# Mutating a minibinder against an Acinetobacter MarR regulator

The starting design is a 71-residue minibinder that rests its second and third helices against a MarR family winged helix-turn-helix transcriptional regulator from Acinetobacter. All structures and binding effects here are computed predictions, with none measured in a lab.

Target: MTNRTNKKVKIERYAIGQINMLANKLATKSSEAYQTKFDIGIMEWRVLAILAVYENCSVQNITDIIGLDKGAVSRALKKLESKSYVTIQEDEFNKRAYIINITKQGRLLHNKVYDFSMKREEKLLSKLNEEEKEELFKYLKYLKEMIDEL

Starting binder: DRFRRLLERVRELRAGAPPEEFPGFDFSERFVRWVARRALREFPGASLEERAQAALEKMREISRALLPAFQ

Here is the predicted structure of the unmutated complex.
Amino acid sequence: MTNRTNKKVKIERYAIGQINMLANKLATKSSEAYQTKFDIGIMEWRVLAILAVYENCSVQNITDIIGLDKGAVSRALKKLESKSYVTIQEDEFNKRAYIINITKQGRLLHNKVYDFSMKREEKLLSKLNEEEKEELFKYLKYLKEMIDEL
Amino acid sequence: DRFRRLLERVRELRAGAPPEEFPGFDFSERFVRWVARRALREFPGASLEERAQAALEKMREISRALLPAFQ
């Protein structure tokens, strides 16, 4: 890897900036799409996806997977419960323990949201052939590795 | 003791796995420990290696489930 040139990066060829702007644009479009189509936010989607994989989770288990914002997870769980997508049950022998599970309705929603997400991915990449897709993911991998060296 | 050995094996398997199997995920230590504990309880009679592989597979599964929810 060479780093001996002192030439300024031209702004139209500044990958770090373009990646961040692309990510922001995608996040805005996605938030609108999921809210409009399914009446759920991104945190509810993440929580539902976890509960589709793991039974009998605590709030802390979910928080540990997603991040450190326990308040946001708790609010998402209340919204999902109010729509009957999850159950929240207190352990009678440990009143500080809650057991959270996805319902049949929640699993059906999860499947619909997942399918919608896959169709969005197909559309995003629809003008790329299989070789171009492989190159895209190869470069994403290389960039992830190089970030660790910054 | 059994848990500690399992946890170390899960860490080894994760470190040796291709990064693309866990795209964009930096699992917390608390989560990795929790997955290992569940593998110990949920796979009775399984060997240490079988439990570690099951734990790793659950980590892959959650990564795949959550990736579309990262916008």
């Amino acid at each position: 890897m060479t780093n001996r040139t002192n030439k300024k990066v031209k702004i139209e060829r500044y990958a770090i900036g373009q990646i961040n702007m692309l990510a922001n644009k995608l996040a805005t479009k996605s938030s609108e799409a999921y809210q409009t189509k399914f009446d759920i936010g991104i945190m509810e989607w993440r929580v539902l996806a976890i509960l589709a994989v793991y039974e009998n989770c605590s709030v802390q288990n979910i928080t540990d997977i997603i991040g450190l914002d326990k308040g946001a997870v708790s609010r998402a769980l209340k919204k999902l419960e109010s729509k009957s997508y999850v159950t929240i049950q207190e352990d009678e022998f440990n009143k500080r323990a809650y057991i959270i599970n996805i319902t049949k309705q929640g699993r059906l929603l999860h499947n619909k949201v997942y399918d919608f997400s896959m169709k969005r991915e197909e559309k995003l990449l629809s003008k790329l052939n299989e070789e171009e897709k492989e190159e895209l993911f190869k470069y994403l991998k290389y960039l992830k590795e190089m970030i660790d060296e910054l | 003791d059994r848990f500690r050995r399992l946890l170390e094996r899960v860490r080894e398997l994760r470190a040796g796995a291709p990064p693309e199997e866990f795209p964009g995920f930096d699992f917390s230590e608390r989560f990795v420990r929790w997955v290992a504990r569940r593998a110990l309880r949920e796979f009775p009679g399984a060997s240490l290696e079988e439990r570690a592989q099951a734990a790793l597979e659950k980590m892959r599964e959650i990564s795949r489930a959550l990736l579309p929810a990262f916008q």

On binder helix 2, R30 forms a salt bridge with target D64, while F31, W34 and R38 gather around target Y54. On helix 3, K58 hydrogen-bonds to the backbone of target V53, I62 and L66 cover target I50, and A69 sits against target W45 and R46. The terminal Q71 reaches target S30. Each new design is compared with the baseline, the best design so far.

1. Is I62M/A69F expected to raise or lower affinity? It is expected to lower it. M62 adds contact with target Y54. F69 reaches target I42 and A49 but gives up alanine's backbone hydrogen bond to target R46, and binder Q71 loses its bond to target S30. The ring may crowd the end of the helix, though neither mutation is tested alone.

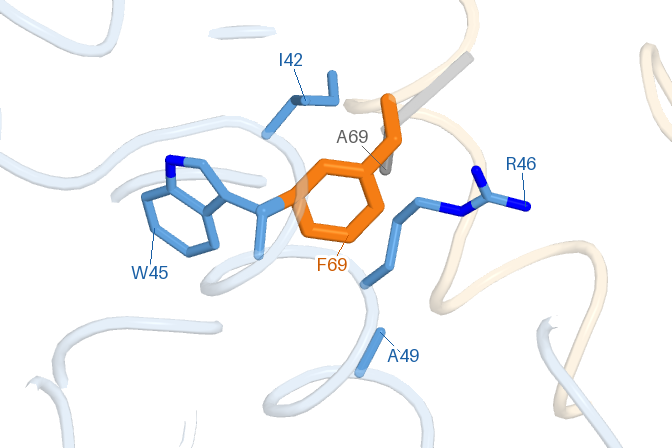
A69F beside target I42, W45, R46 and A49, with the old side chain gray, the new one orange and target residues blue. Throughout, dashed lines are the polar contacts of just the one model drawn; only those that persist from model to model count as bonds in the text.

2. Does E61W/A65G/F70L leave predicted binding better or worse than the baseline? Worse. Originally E61 leans on target V53, A65 grazes it, and F70 lies against target R46. The mutant has no reliable placement, so its contacts cannot be read. Glycine tends to destabilize helices, which may contribute.

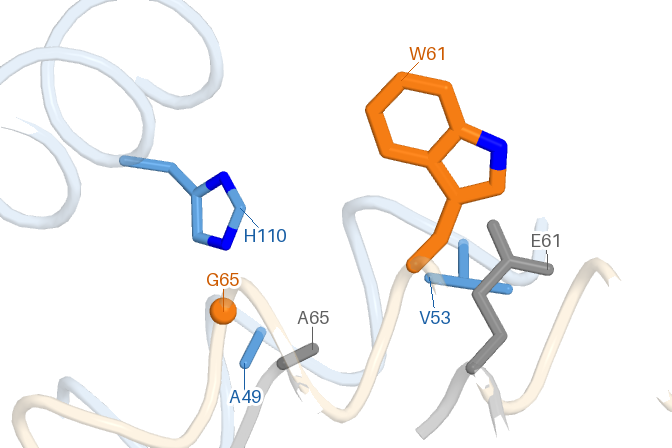
A65G and E61W with target A49, V53 and H110.

3. How does binding shift, if at all, with W34T/K58L/A65I? It is predicted to drop sharply. No dependable bound arrangement emerges. The mutations remove the ring that covers target Y54, C57 and N61 and the amine that bonds to target V53, while adding bulk near target A49. Any of these could matter.

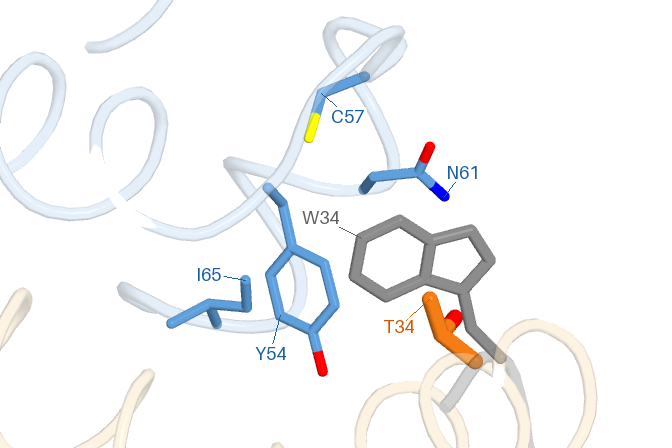
W34T, laid onto the earlier design's pose, with target Y54, C57, N61 and I65.

4. Is R30N/F31K/L66F likely to harm binding? Yes, harm is predicted. N30 loses the salt bridge to target D64, and K31 keeps only target I65 among phenylalanine's partners. F66 adds target A49, but the binder shifts and its P68 leaves target M118. The losses apparently outweigh the new packing.

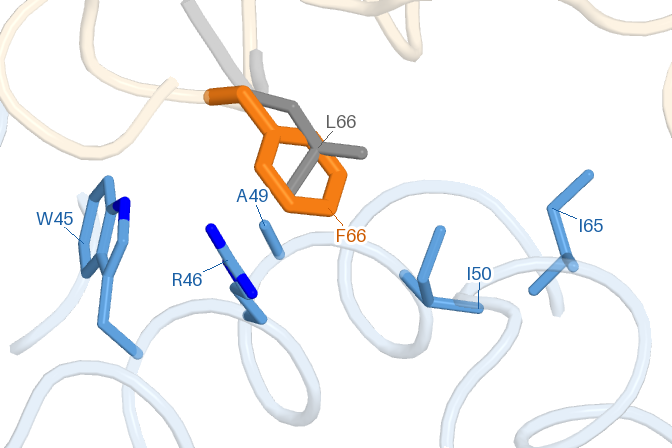
L66F with target W45, R46, A49, I50 and I65.

5. What does F25H/P68F do to binding? Predicted binding stays about the same, and the baseline stands. Either residue at 25 only brushes target I65. F68 keeps proline's packing against target Y114 and M118 and adds a backbone hydrogen bond to target W45, a gain perhaps offset by binder Q71 losing its bond to target S30.

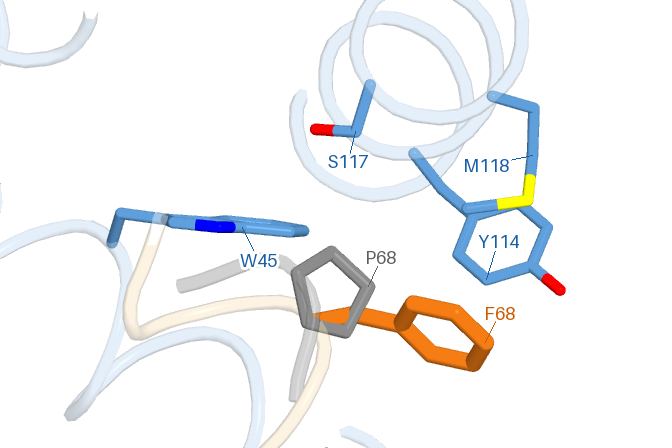
P68F with target W45, Y114, S117 and M118.

6. Is F31A/V35M/E42W expected to enhance or reduce affinity? It is expected to enhance it, and this becomes the baseline. A31 lets go of target Y54, but M35 packs against target Y54 and I65, where valine hardly reached. W42 also meets Y54, whereas glutamate had no lasting partner. Together they seem to cover this hydrophobic patch better, though their separate shares are unknown.

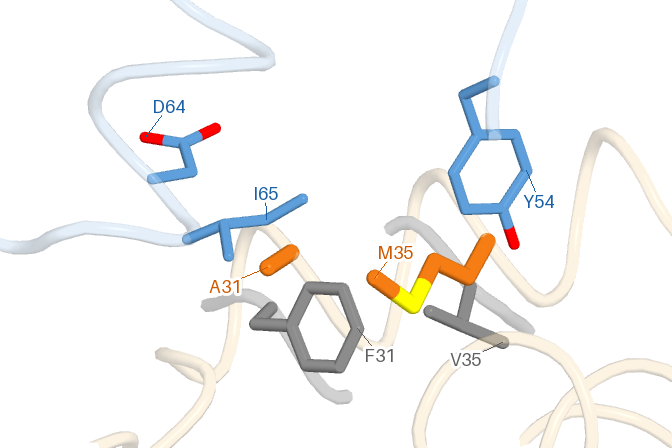
F31A and V35M with target Y54, D64 and I65.

7. Does R14I make for better or worse binding than the baseline? Worse, by prediction. Position 14 is on helix 1, and neither side chain holds a contact with the target. The salt bridge between binder E20 and target K141 disappears, so the effect may be indirect, but local contacts do not explain it.

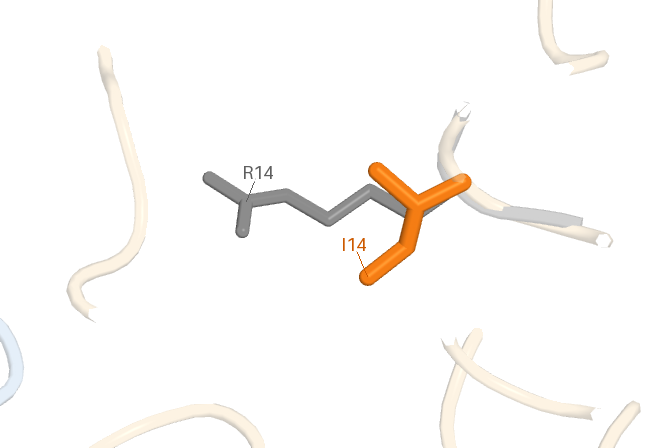
R14I, with no target residue close enough to draw.

8. Which way, if any, does R38H/Q71G move binding? Predicted binding moves up, and both mutations are carried forward. H38 keeps arginine's contact with target Y54 and its bonds to the backbone of target E55 and N56. It releases target N61, which now bonds to binder W34's backbone. G71 gives up target Y34 but bonds to target S30 and R120 through its backbone. Long side chains seem unnecessary at both sites.

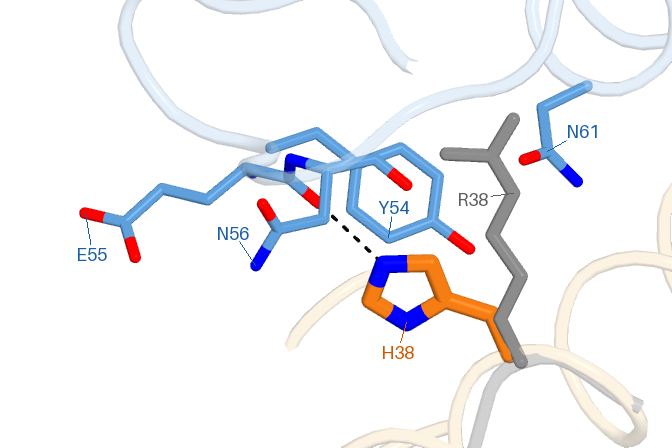
R38H, with the old binder laid onto the new pose, beside target Y54, E55, N56 and N61.

9. Is R30K/R41K/F70Y likely to hurt binding? Yes, it is predicted to. K30 still touches target D64, and Y70 still touches target R46. On helix 2, K41 keeps the salt bridge to target D91 but loses target F93. Arginine's flat guanidinium may suit that aromatic ring better than lysine's amine does.

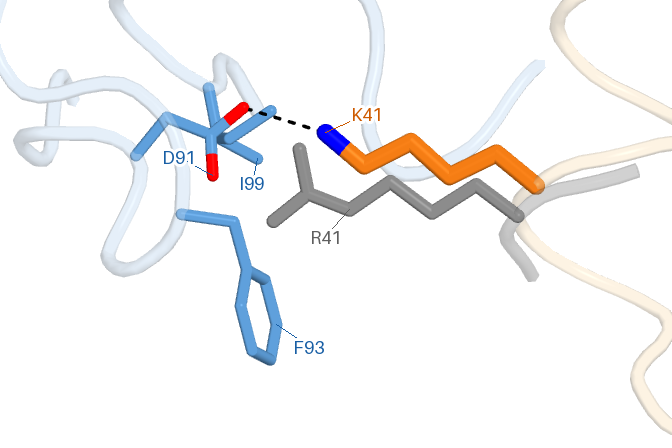
R41K with target D91, F93 and I99.

10. What consequence does F25H/A54R have for binding? Essentially none is predicted, so neither mutation is kept. In the loop, H25 retains packing against target I65 and adds a hydrogen bond to its backbone, while position 54 on helix 3 stays out of contact. The new bond may only repay the cost of displacing water.

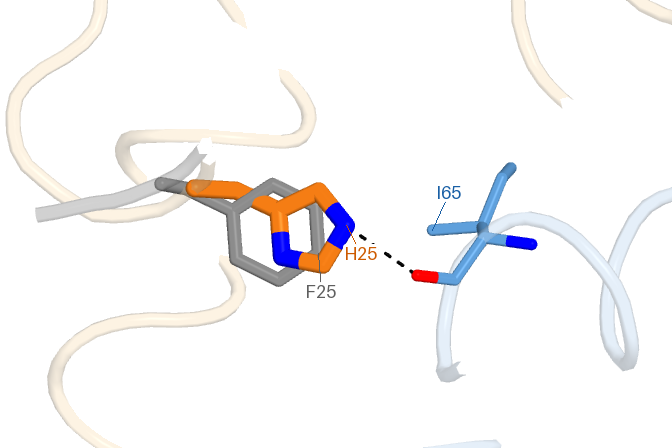
F25H with target I65.

11. Should H38R/K58E/G71Q strengthen or weaken affinity? It is expected to weaken it greatly. The binder can no longer be placed with confidence. Two mutations simply restore design 6, which has a defined pose, so suspicion falls on K58E. Glutamate cannot donate lysine's hydrogen bond to the backbone of target V53.

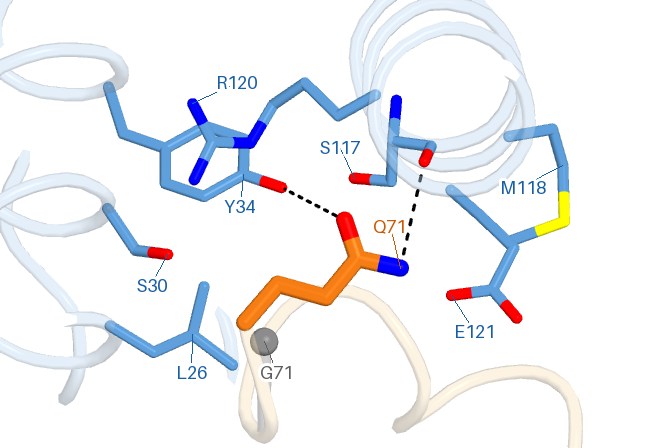
G71Q with target L26, S30, Y34, S117, M118, R120 and E121.

12. Is binding better or worse with F27Y? Neither: modelled binding looks about equal, and the baseline stays. Both rings pack against target I65 from the binder's loop, and the added hydroxyl finds no target partner. Binder W34 loses its packing against target D64 at little apparent cost.

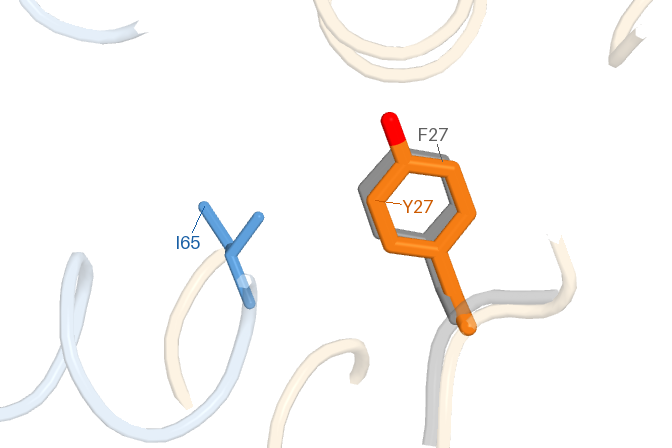
F27Y with target I65.

13. How, if at all, does binding shift with R30Y/H38L/W42T? It falls steeply in the prediction. Y30 still meets target D64. L38 stays against target Y54, but its side chain cannot hydrogen-bond to the backbone of target E55 and N56. T42 loses the packing that tryptophan has by now found against target N56 and I99. Both losses plausibly contribute.

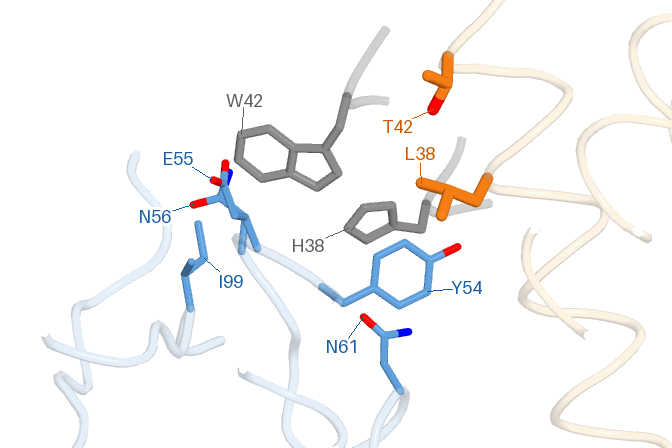
H38L and W42T with target Y54, E55, N56, N61 and I99.

14. Is R41S/A69K likely to be harmful to binding? Yes, the predicted harm is large. With no trustworthy pose, the reasons are tentative. Serine is uncharged and probably too short to replace arginine against target D91 and F93, while K69 would bring bulk and positive charge next to target R46.

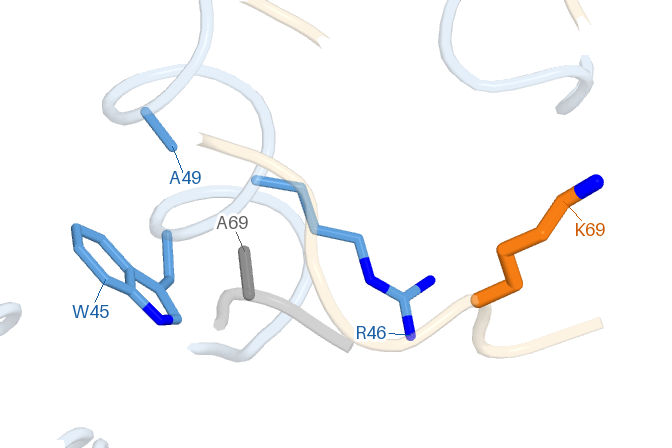
A69K, laid onto the earlier design's pose, with target W45, R46 and A49.

15. What effect does R30K alone have on binding? Computed binding is about unchanged, and R30 stays. Lysine keeps the positive charge and the contact with target D64. This suggests that design 9's decline involves R41K, F70Y or both.

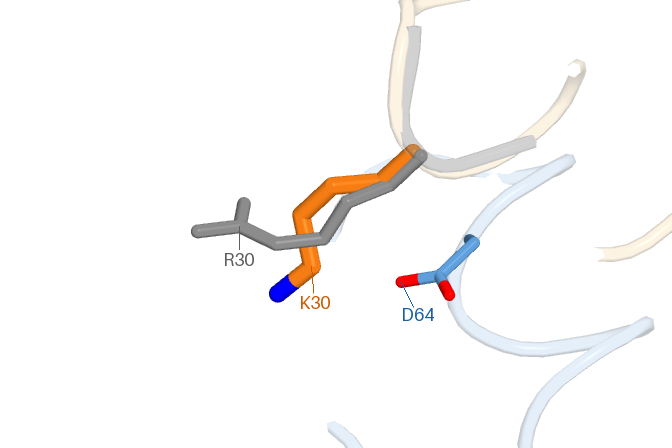
R30K with target D64.

16. Is E61D/A65L/G71P expected to raise or reduce affinity? It is expected to reduce it substantially. D61 still touches target V53, but L65 leaves V53 for target H110 and Y114. P71 trades glycine's backbone bonds to target S30 and R120 for contact with target A27. Proline's rigid ring may keep the tail from taking the shape those bonds need.

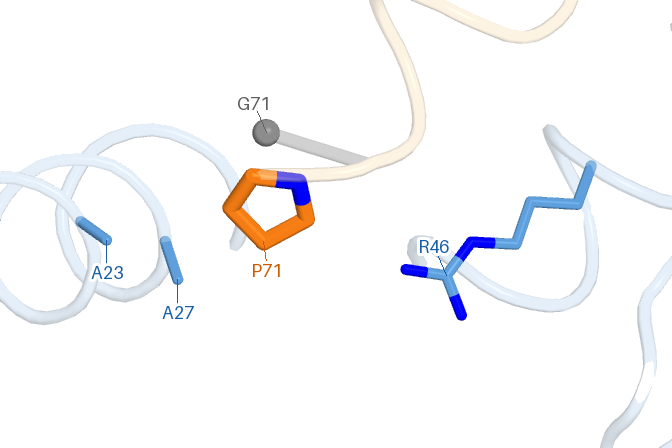
G71P, with the old binder laid onto the new pose, beside target A23, A27 and R46.

17. Does W34S leave binding better or worse than the baseline? Better, by prediction, and it becomes the new baseline. Serine gives up tryptophan's packing against target Q60 but still hydrogen-bonds to target N61 and D64. Binder M35 regains target I65 as binder F27 loses it. A small hydroxyl seems to satisfy this polar spot while leaving its neighbors room to settle.

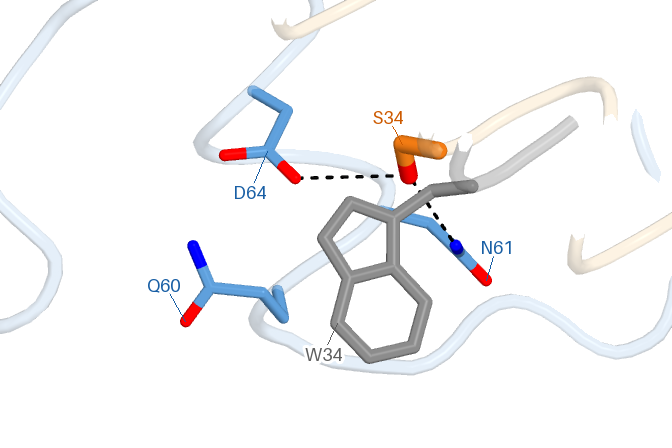
W34S with target Q60, N61 and D64.

18. Which way does binding shift, if at all, with S34R/H38D/K58A? Far downward, according to the prediction. R34 forms a salt bridge with target D64 but loses target N61. D38 bonds to target Y54 instead of the backbone of E55 and N56, and A58 cannot make lysine's bond to target V53. Binder M35 also loses its packing, and binder R41 its salt bridge. The new interactions appear to be poor compensation.

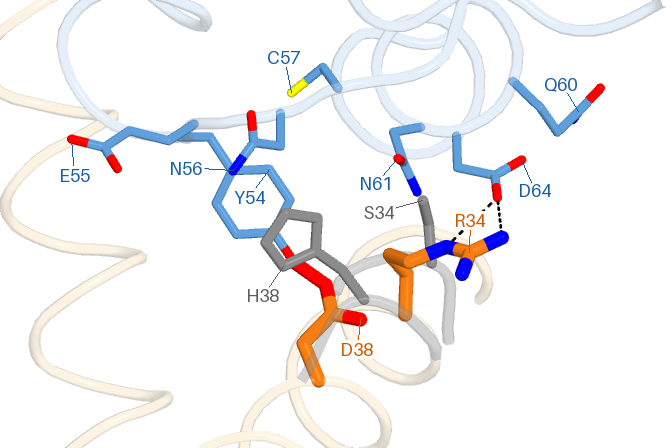
S34R and H38D with target Y54, E55, N56, C57, Q60, N61 and D64.

The best design overall is design 17, which carries F31A/W34S/V35M/R38H/E42W/Q71G. It is predicted to bind far better than the start, with a confidently modelled interface.

Final binder: DRFRRLLERVRELRAGAPPEEFPGFDFSERAVRSMARHALRWFPGASLEERAQAALEKMREISRALLPAFG

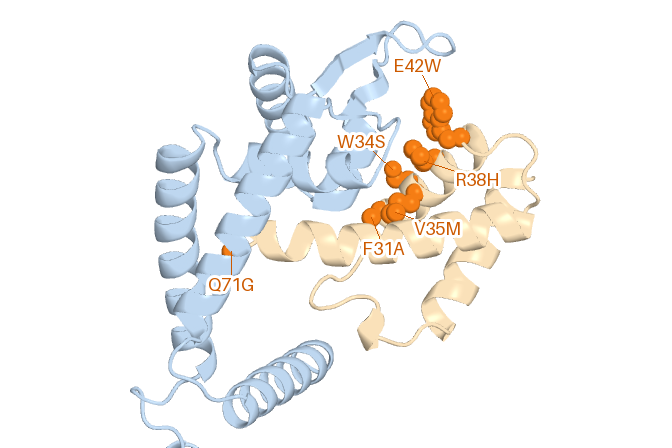
The whole final complex, with the target pale blue, the binder pale orange and side chains that differ from the start as orange spheres.

So what does this target want from a binder? Along helix 2, the predictions favor hydrophobic side chains with reach: methionine at 35 against target Y54 and I65, and tryptophan at 42 against target N56 and I99, alongside a small residue at 31. These arrive together, so they are best treated as a set. Among polar residues, the predictions favor serine at 34 for target N61 and D64, histidine at 38 for the backbone of target E55 and N56, and arginine at 41 for target D91 and F93. Either arginine or lysine serves at 30.

On helix 3 and the tail, they favor lysine at 58 to bond to the backbone of target V53, hydrophobic packing at 62 and 66, alanine at 65 and 69, and a flexible glycine at 71 for target S30 and R120.

They argue against removing the hydrogen-bond donors at 38 and 58, enlarging 65 or 69, and stiffening the tail, although those warnings come from combined mutations. Isoleucine at 14 is also disfavored despite lying away from the interface, so a position without target contacts is not automatically free to change.